A nanobody against a Micromonospora NIPSNAP protein

A tryptophan on a short helix was the landmark of this site on the target, a NIPSNAP protein from Micromonospora. With neighbouring valine, proline and isoleucine residues it formed a hydrophobic patch, flanked by an aspartate-rich loop and the start of the chain.

Target sequence: MLKGLPEVVGVQVVGVLDFYDGPLDGLALYEGHEYWFAAVPEWITGAQVSEPRVLVLHEITAEQAARVWGEHRQLTAFAQGEGDREAWARAWDSRTTCDDAPAVGWFYLPPTYVE

Starting nanobody: QVQLVESGGGLVQPGGSLRLSCAASGFSERTLRRLYMGWFRQAPGQGLEAVAAILWSNDVTYYADSVKGRFTISRDNSKNTLYLQMNSLRAEDTAVYYCAAQDVWGRGDSERKIYWGQGTLVTVSS

Folding the sequences together gives this model.
């Protein structure tokens, strides 16, 4: 149980940056604004493979969201082209994440979400 | 190399308190921004139970219902140390307690593994 965080509904994932058997982090729309989301690892929640992944929603500024989108476009361009593998790795290692932004709630994604 | 070293276990009477420590080393500052760390326990004949966890860079905390209100997880960033303050201890809290951490900045499955300490025994007995 995540202490002091409410479950929120009506979250729409709009950008997935990291992915492993479902979204791990990225951007979501909630109440007309962009938020950062990041998964809580399943070993913490005890969620089984068939159970939904728990994600935390973080309040970010429009400037933070714009930076994340710009980096996402850059990383996507590297992945689609025959680009420099080291340049991609440096961009990935230095990418913006906002897990340190204030947490406002948590939400589920469907357990069968793949890709 | 990542290392997690627990300490603070021992024998205590019901109603007593203990403070567990987990000294962490080998994590980069970037990894610490997204690191989840936590405490797990395993009682004799039982499965492994998540007790409490914290997102290192934020105040996001998780507690098992069985310990909520009695246990407090915390961290000291200057010492890279995770704590579990255990109050109002009961016989059913007797277990080996493990510190665990996940490096979510790793590339691929082999680098996103969960690191485990060796455990510290807590015995709550009259």
């Amino acid at each position: 149980m995540l202490k002091g965080l409410p479950e929120v509904v009506g979250v729409q994932v709009v950008g997935v940056l990291d992915f492993y058997d479902g979204p791990l982090d990225g951007l979501a729309l909630y109440e007309g604004h962009e938020y950062w989301f990041a998964a809580v690892p399943e070993w913490i929640t005890g969620a089984q493979v068939s159970e939904p992944r728990v994600l935390v929603l973080h309040e970010i500024t429009a400037e933070q969201a714009a930076r994340v989108w710009g980096e996402h476009r850059q990383l996507t361009a590297f992945a689609q082209g025959e680009g420099d593998r080291e340049a991609w790795a440096r961009a990935w290692d230095s990418r913006t994440t906002c897990d340190d932004a204030p947490a406002v709630g948590w939400f589920y994604l469907p357990p069968t979400y793949v890709e | 190399q990542v290392q997690l070293v627990e300490s603070g276990g021992g024998l205590v009477q019901p109603g007593g308190s203990l403070r567990l420590s987990c000294a962490a080393s080998g994590f980069s500052e970037r990894t610490l921004r997204r690191l989840y760390m936590g405490w797990f326990r395993q009682a004799p004949g039982q499965g492994l139970e998540a007790v409490a966890a914290i997102l290192w860079s934020n105040d996001v905390t998780y507690y098992a219902d069985s310990v909520k209100g009695r246990f407090t997880i915390s961290r000291d960033n200057s010492k890279n140390t995770l704590y579990l303050q255990m109050n109002s201890l009961r016989a059913e809290d007797t277990a080996v307690y493990y510190c665990a951490a996940q490096d979510v900045w790793g590339r691929g499955d082999s680098e996103r593994k969960i690191y485990w300490g060796q455990g510290t025994l807590v015995t709550v007995s009259s």

Nothing here was measured: all structures and effects on binding came from computational prediction. Residues are numbered sequentially along each chain, without an antibody numbering scheme.

In the starting model, target Trp43 lay against binder Phe40, Ala100, Gln102 and Ile114. Each step introduced mutations into the template, meaning the best nanobody up to that point.

1. The mutations p.Tyr36Phe/p.Ser57Tyr changed a CDR1 tyrosine resting on target Val40, Pro41 and Ile44, and a CDR2 serine against target Asp100. Upon this change, the complex was predicted to form far less readily, and the starting design remained the template. No reliable binding arrangement emerged, so there were no contacts to show whether the lost hydroxyl or the added bulk was responsible.

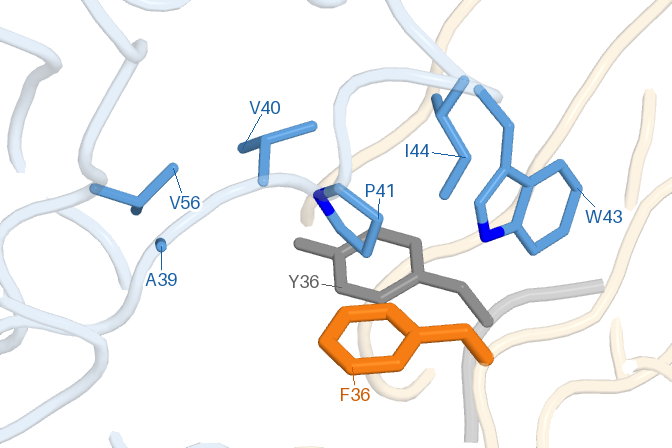
Binder p.Tyr36Phe, with the old side chain in gray, the new one in orange, and target residues including Val40, Pro41 and Ile44 in blue. In every panel, a dashed line is a polar contact in that particular model; the text goes by what most predictions agree on, which may be fewer bonds.

2. In p.Tyr36Phe/p.Trp105Ser/p.Glu111Tyr, the same CDR1 mutation came with two in CDR3, where Trp105 had grazed target Trp92, Arg95 and Thr97 and Glu111 had lacked a regular partner. The combination was expected to improve binding and became the template. Phe36 kept the tyrosine's contacts, Ser105 made no lasting ones, and Tyr111 settled against target Tyr20 and Leu24. That added packing may have helped, though no mutation was isolated. In hindsight, p.Ser57Tyr looked the likelier problem in step 1.

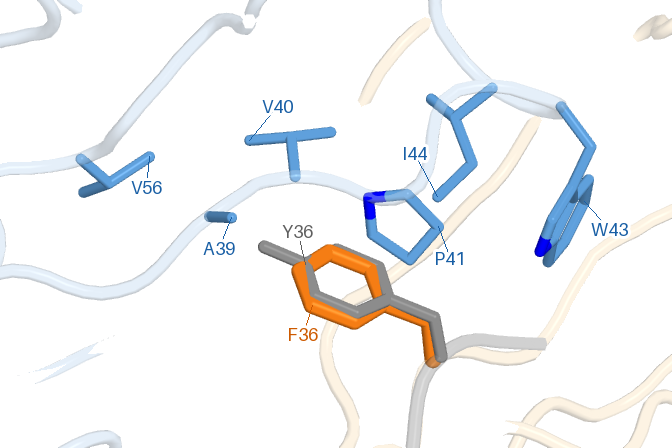
Binder p.Tyr36Phe beside target Val40, Pro41, Trp43 and Ile44.

3. The pair p.Phe36Glu/p.Tyr62Ala removed two rings, one from the hydrophobic patch and one from target Met1 and Ile44. This variant was predicted to bind far worse and was dropped. It could not be placed on the target with confidence. Stripping aromatic cover from target Ile44 while bringing a charge to a nonpolar surface was a plausible cause.

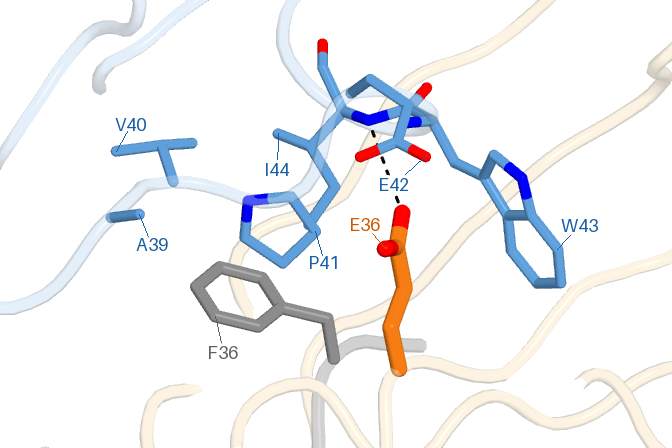
Binder p.Phe36Glu with target Val40, Pro41, Glu42 and Ile44.

4. The mutation p.Asn58Arg replaced a CDR2 asparagine that hydrogen-bonded to the backbone of target Asp99 and Ala101. With arginine there, the modelled complex formed less readily, and the template was kept. Arg58 found no steady partner, and binder Tyr62 lost target Met1, although binder Arg112 gained a salt bridge to target Glu42. The loop apparently favored a short amide fitted to its backbone over a long side chain of complementary charge.

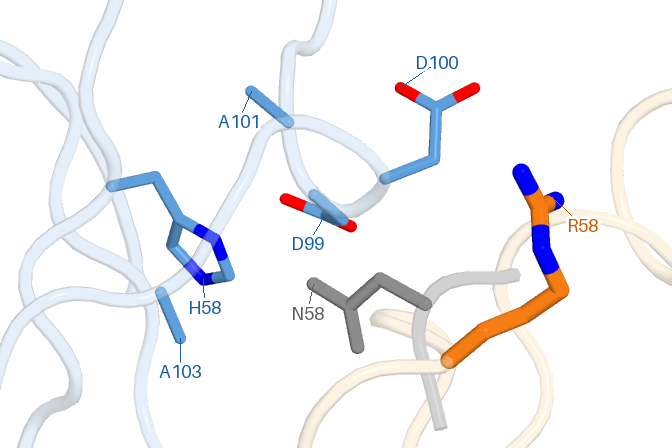
Binder p.Asn58Arg near target Asp99, Asp100 and Ala101.

5. With p.Arg30Gly/p.Phe36Met, the binder gave up an arginine bonded to the backbone of target Trp92 and Asp93, along with the ring on the patch. The pair was expected to weaken binding and was not retained. The nanobody shifted: Met36 lay on target Pro41, Trp43 and Ile44 but left Val40, while binder Arg34 traded its salt bridge with target Asp25 for one with Asp93. Either the lost hydrogen bonds or the more flexible methionine could have allowed the slide.

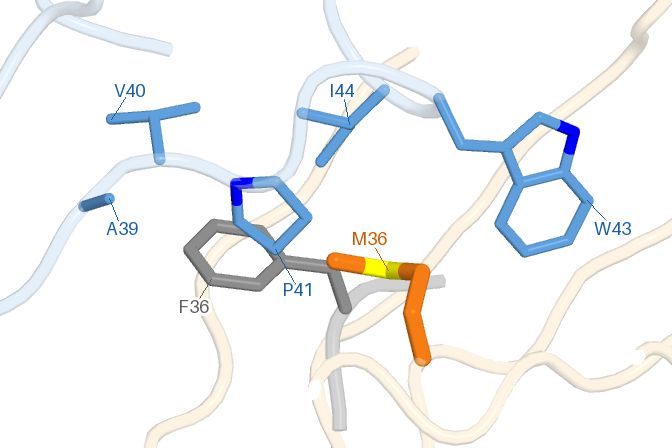
Binder p.Phe36Met with target Val40, Pro41, Trp43 and Ile44.

6. The mutations p.Leu35Ala/p.Thr61Glu altered a leucine with no consistent target contact and a CDR2 threonine whose backbone bonded to that of target Lys3. The variant probably bound better, according to the prediction, and became the template. Glu61 kept the backbone bond and added a salt bridge to the same lysine, while binder Tyr62 picked up target Thr45 and binder Ala100 regained target Trp43. The charge pair was an attractive explanation, but an indirect effect of Ala35 was also possible.

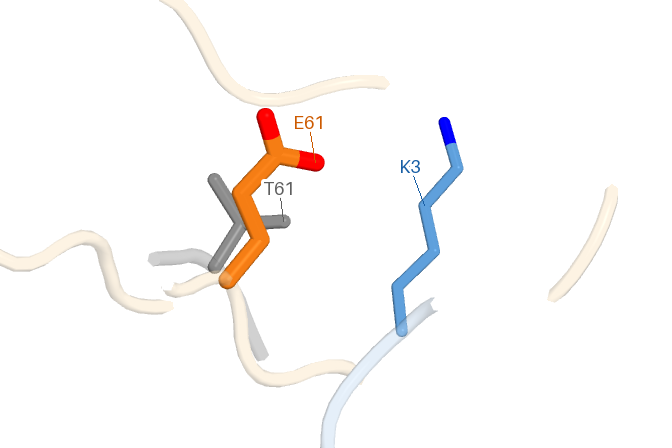
Binder p.Thr61Glu beside target Lys3.

7. The set p.Arg34Asn/p.Ser57Asn/p.Tyr111Lys replaced an arginine bridging target Asp25 and Asp99, the serine on target Asp100, and a tyrosine now hydrogen-bonded to target Asp18. Upon these mutations, the computed complex formed much less readily, so the template stood. No dependable pose was left to inspect. Loss of the arginine's salt bridges was a natural suspect, though this was also another poor result involving a larger residue at binder position 57.

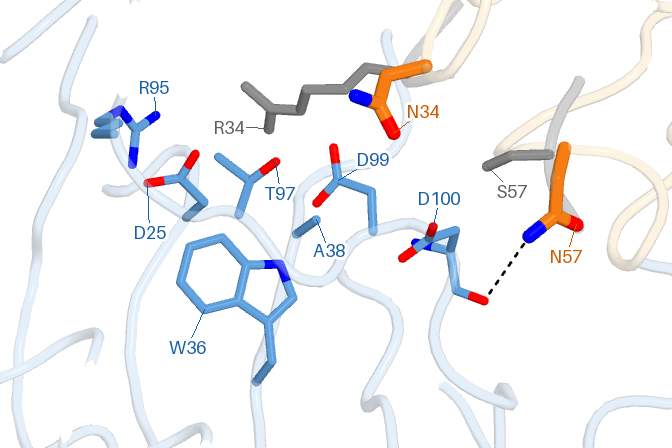
Binder p.Arg34Asn/p.Ser57Asn with target Asp25, Arg95, Thr97, Asp99 and Asp100.

8. On its own, p.Phe36Trp enlarged the ring lying on target Val40, Pro41 and Ile44. It was expected to improve binding and was carried into the template. The tryptophan touched the same residues, so the gain presumably came from the broader indole covering that nonpolar surface more fully.

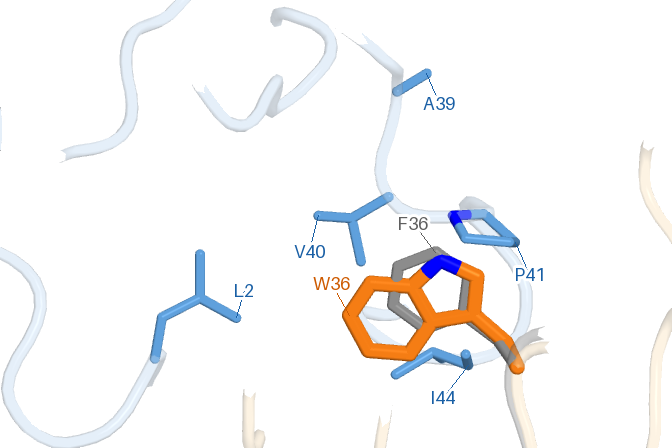
Binder p.Phe36Trp with target Leu2, Val40, Pro41 and Ile44.

9. The pair p.Glu61Pro/p.Tyr62Leu changed the glutamate paired with target Lys3 and the tyrosine spanning target Met1, Leu2, Ile44 and Thr45. The variant was predicted to bind worse and was set aside. Pro61 made no persistent contact, and Leu62 reached only target Leu2. Proline has neither a backbone NH nor a charge, and leucine is shorter than tyrosine, so both may have loosened the hold on the target's N-terminus.

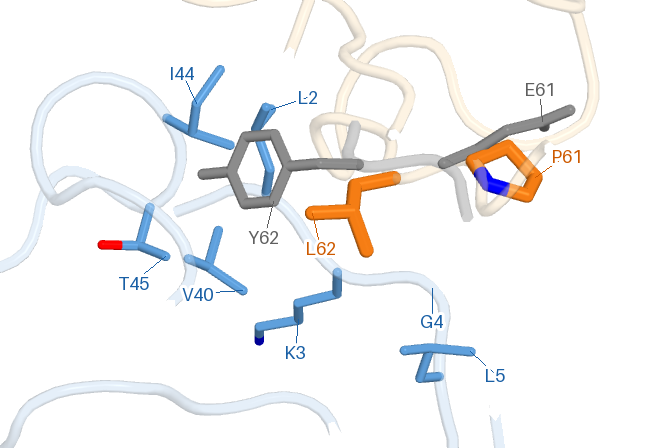
Binder p.Glu61Pro/p.Tyr62Leu with target Leu2, Lys3, Ile44 and Thr45.

10. In p.Arg33Asn/p.Val104Leu, the outgoing arginine had hydrogen-bonded to target Thr97, and the valine had only brushed target Asp18 and Pro41. After the exchange, the modelled complex formed about as readily, and the template was unchanged. Asn33 skimmed target Asp99, Leu104 had no regular partner, and binder Arg112 gained a salt bridge to target Asp18. The lost bond was either of little value or offset by this new pairing.

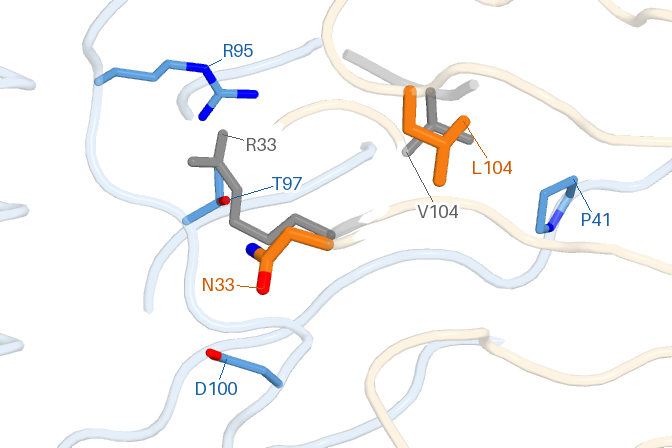
Binder p.Arg33Asn/p.Val104Leu with target Pro41, Arg95, Thr97 and Asp100.

11. The single mutation p.Leu55Asp replaced a CDR2 leucine in only glancing contact with target His58 and Asp99. It was expected to weaken binding severely and was discarded. Asp55 still just reached target Asp99, so the contacts alone explained little. Most likely, a carboxylate beside the acidic loop brought repulsion and a cost in shed water that leucine had avoided.

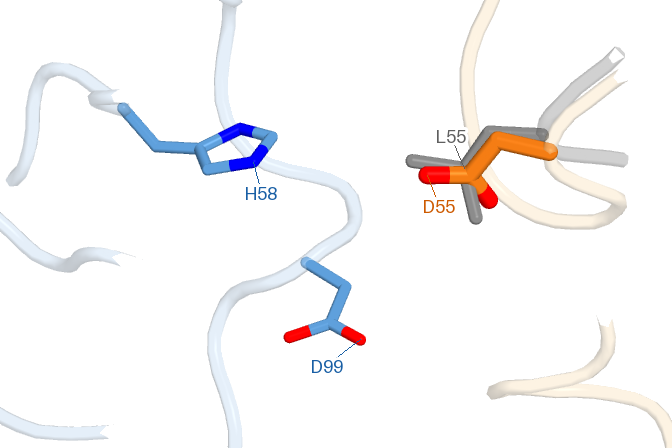
Binder p.Leu55Asp near target His58 and Asp99.

12. The mutations p.Asp59Thr/p.Glu61Thr/p.Arg112Lys changed an aspartate without a stable target partner, the glutamate on target Lys3, and an arginine against target Leu24. In the prediction this variant bound about equally, and it was not adopted. Thr59 remained unengaged, Thr61 kept only the backbone bond, and Lys112 leaned on target Tyr20. Binder Arg107 also lost its salt bridge to target Asp93. Neither that bridge nor the one to target Lys3 seemed essential, which tempered the charge-pair explanation of step 6.

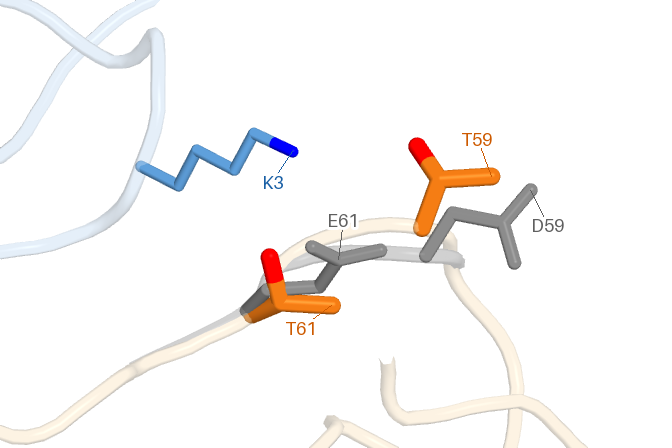
Binder p.Asp59Thr/p.Glu61Thr with target Lys3.

13. The set p.Trp36Tyr/p.Asn58Ser/p.Glu61Thr restored the starting residues on the patch and opposite target Lys3, and shortened the asparagine bonded to target Asp99 and Ala101. Upon these changes, the complex was predicted to form far less readily, and the template stayed. Tyr36 still covered the patch and Thr61 kept its backbone bond, but Ser58 hardly reached target Asp99. Since Thr61 had been tolerated in step 12, the smaller ring and the lost loop hydrogen bonds were the likelier causes.

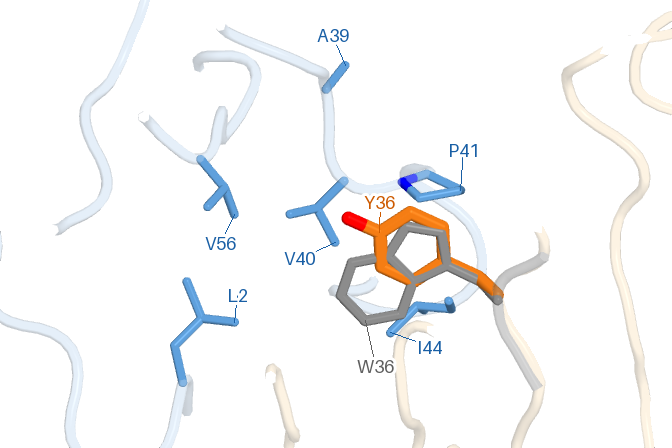
Binder p.Trp36Tyr with target Leu2, Val40, Pro41 and Ile44.

14. The mutation p.Arg107Tyr replaced a CDR3 arginine that lay along target Trp88, Ala89 and Trp92 and formed a salt bridge with Asp93. It was expected to leave binding much as it was, and the template kept arginine. Tyr107 made only a faint contact with target Arg85. For all its partners, the arginine apparently contributed little net binding on that helix.

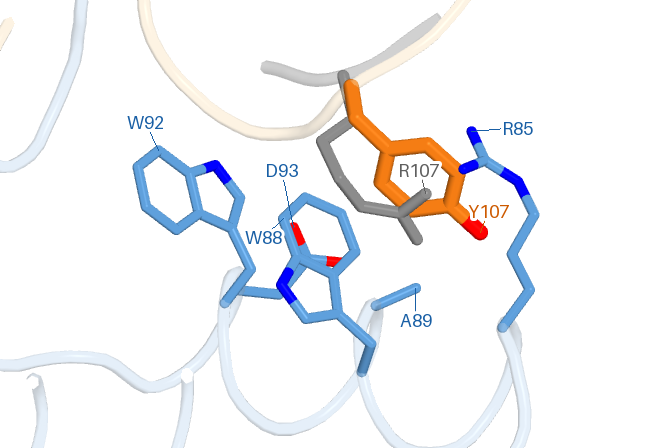
Binder p.Arg107Tyr with target Arg85, Trp88, Ala89, Trp92 and Asp93.

15. The pair p.Trp36Glu/p.Val104Tyr exchanged the indole on the patch and the valine at the fringe of target Asp18 and Pro41. The variant was predicted to bind far worse and was rejected. As in step 3, a design with Glu36 yielded no trustworthy pose. This suggested that the patch tolerated a carboxylate poorly, although both steps included a second mutation.

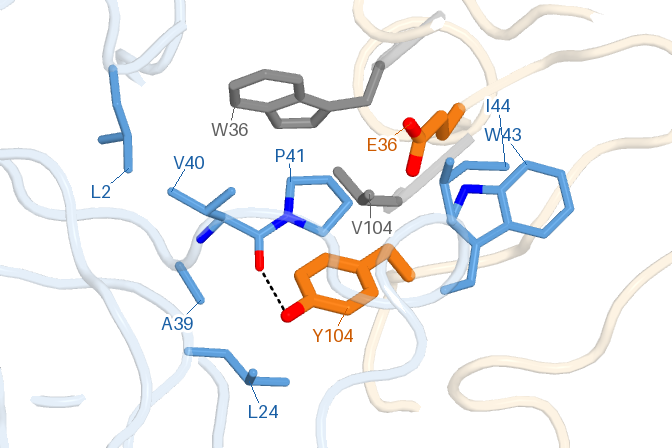
Binder p.Trp36Glu/p.Val104Tyr with target Leu24, Val40, Pro41, Trp43 and Ile44.

16. The mutations p.Tyr111Trp/p.Arg112His replaced the tyrosine bonded to target Asp18 and the arginine on target Leu24. With both in place, the computed complex formed about as readily, leaving the template as it was. Trp111 spread over target Tyr20, Leu24, Ala39, Val40 and Pro41 and hydrogen-bonded to Glu42, while His112 met target Tyr20. Binder Gln102, however, lost its hydrogen bond to target Trp43, so gains and losses may have cancelled.

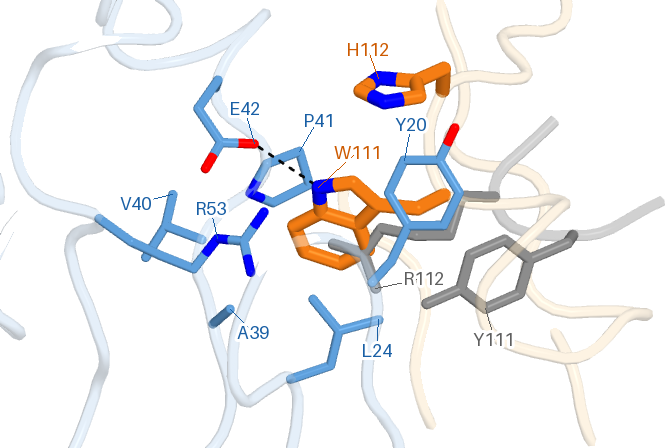
Binder p.Tyr111Trp/p.Arg112His, with the old binder superposed on the new pose, beside target Tyr20, Leu24, Pro41 and Glu42.

The best design overall was the template from step 8, which carried p.Leu35Ala/p.Tyr36Trp/p.Thr61Glu/p.Trp105Ser/p.Glu111Tyr relative to the start. It was predicted to bind far better than the starting nanobody, with moderate confidence in the modelled interface.

Final nanobody: QVQLVESGGGLVQPGGSLRLSCAASGFSERTLRRAWMGWFRQAPGQGLEAVAAILWSNDVEYYADSVKGRFTISRDNSKNTLYLQMNSLRAEDTAVYYCAAQDVSGRGDSYRKIYWGQGTLVTVSS

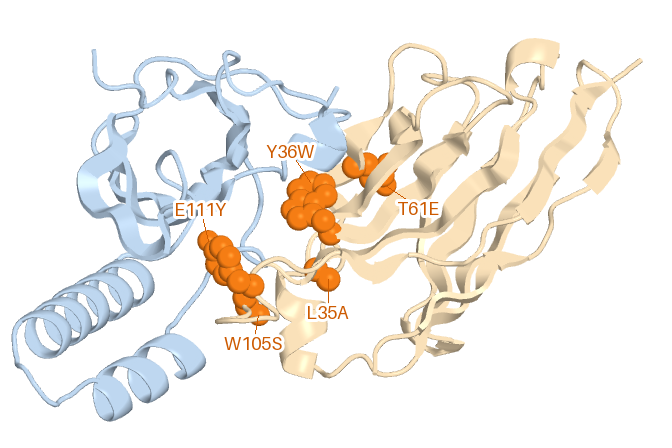
The whole final complex, with the target in pale blue, the binder in pale orange and the side chains that differ from the start as orange spheres.

The predictions favored a large aromatic residue at binder position 36, tryptophan over phenylalanine, covering target Val40, Pro41 and Ile44. Beside it, binder Phe40, Ala100, Gln102 and Ile114 surrounded target Trp43, though none of them was varied. At the acidic loop, the clearest preferences were for binder Asn58, whose amide reached the target backbone, and for uncharged Leu55. Combined mutations also pointed, less firmly, to a positive Arg34, a small Ser57, an aromatic Tyr62 and a residue at 61 able to pair with the backbone of target Lys3. Binder positions 33, 107, 111 and 112 accepted some substitutions with little predicted effect. The changes to avoid were an acid at binder position 55 and arginine at 58, and probably also an acid at 36, bulk at 57, proline at 61 and loss of the ring at 62.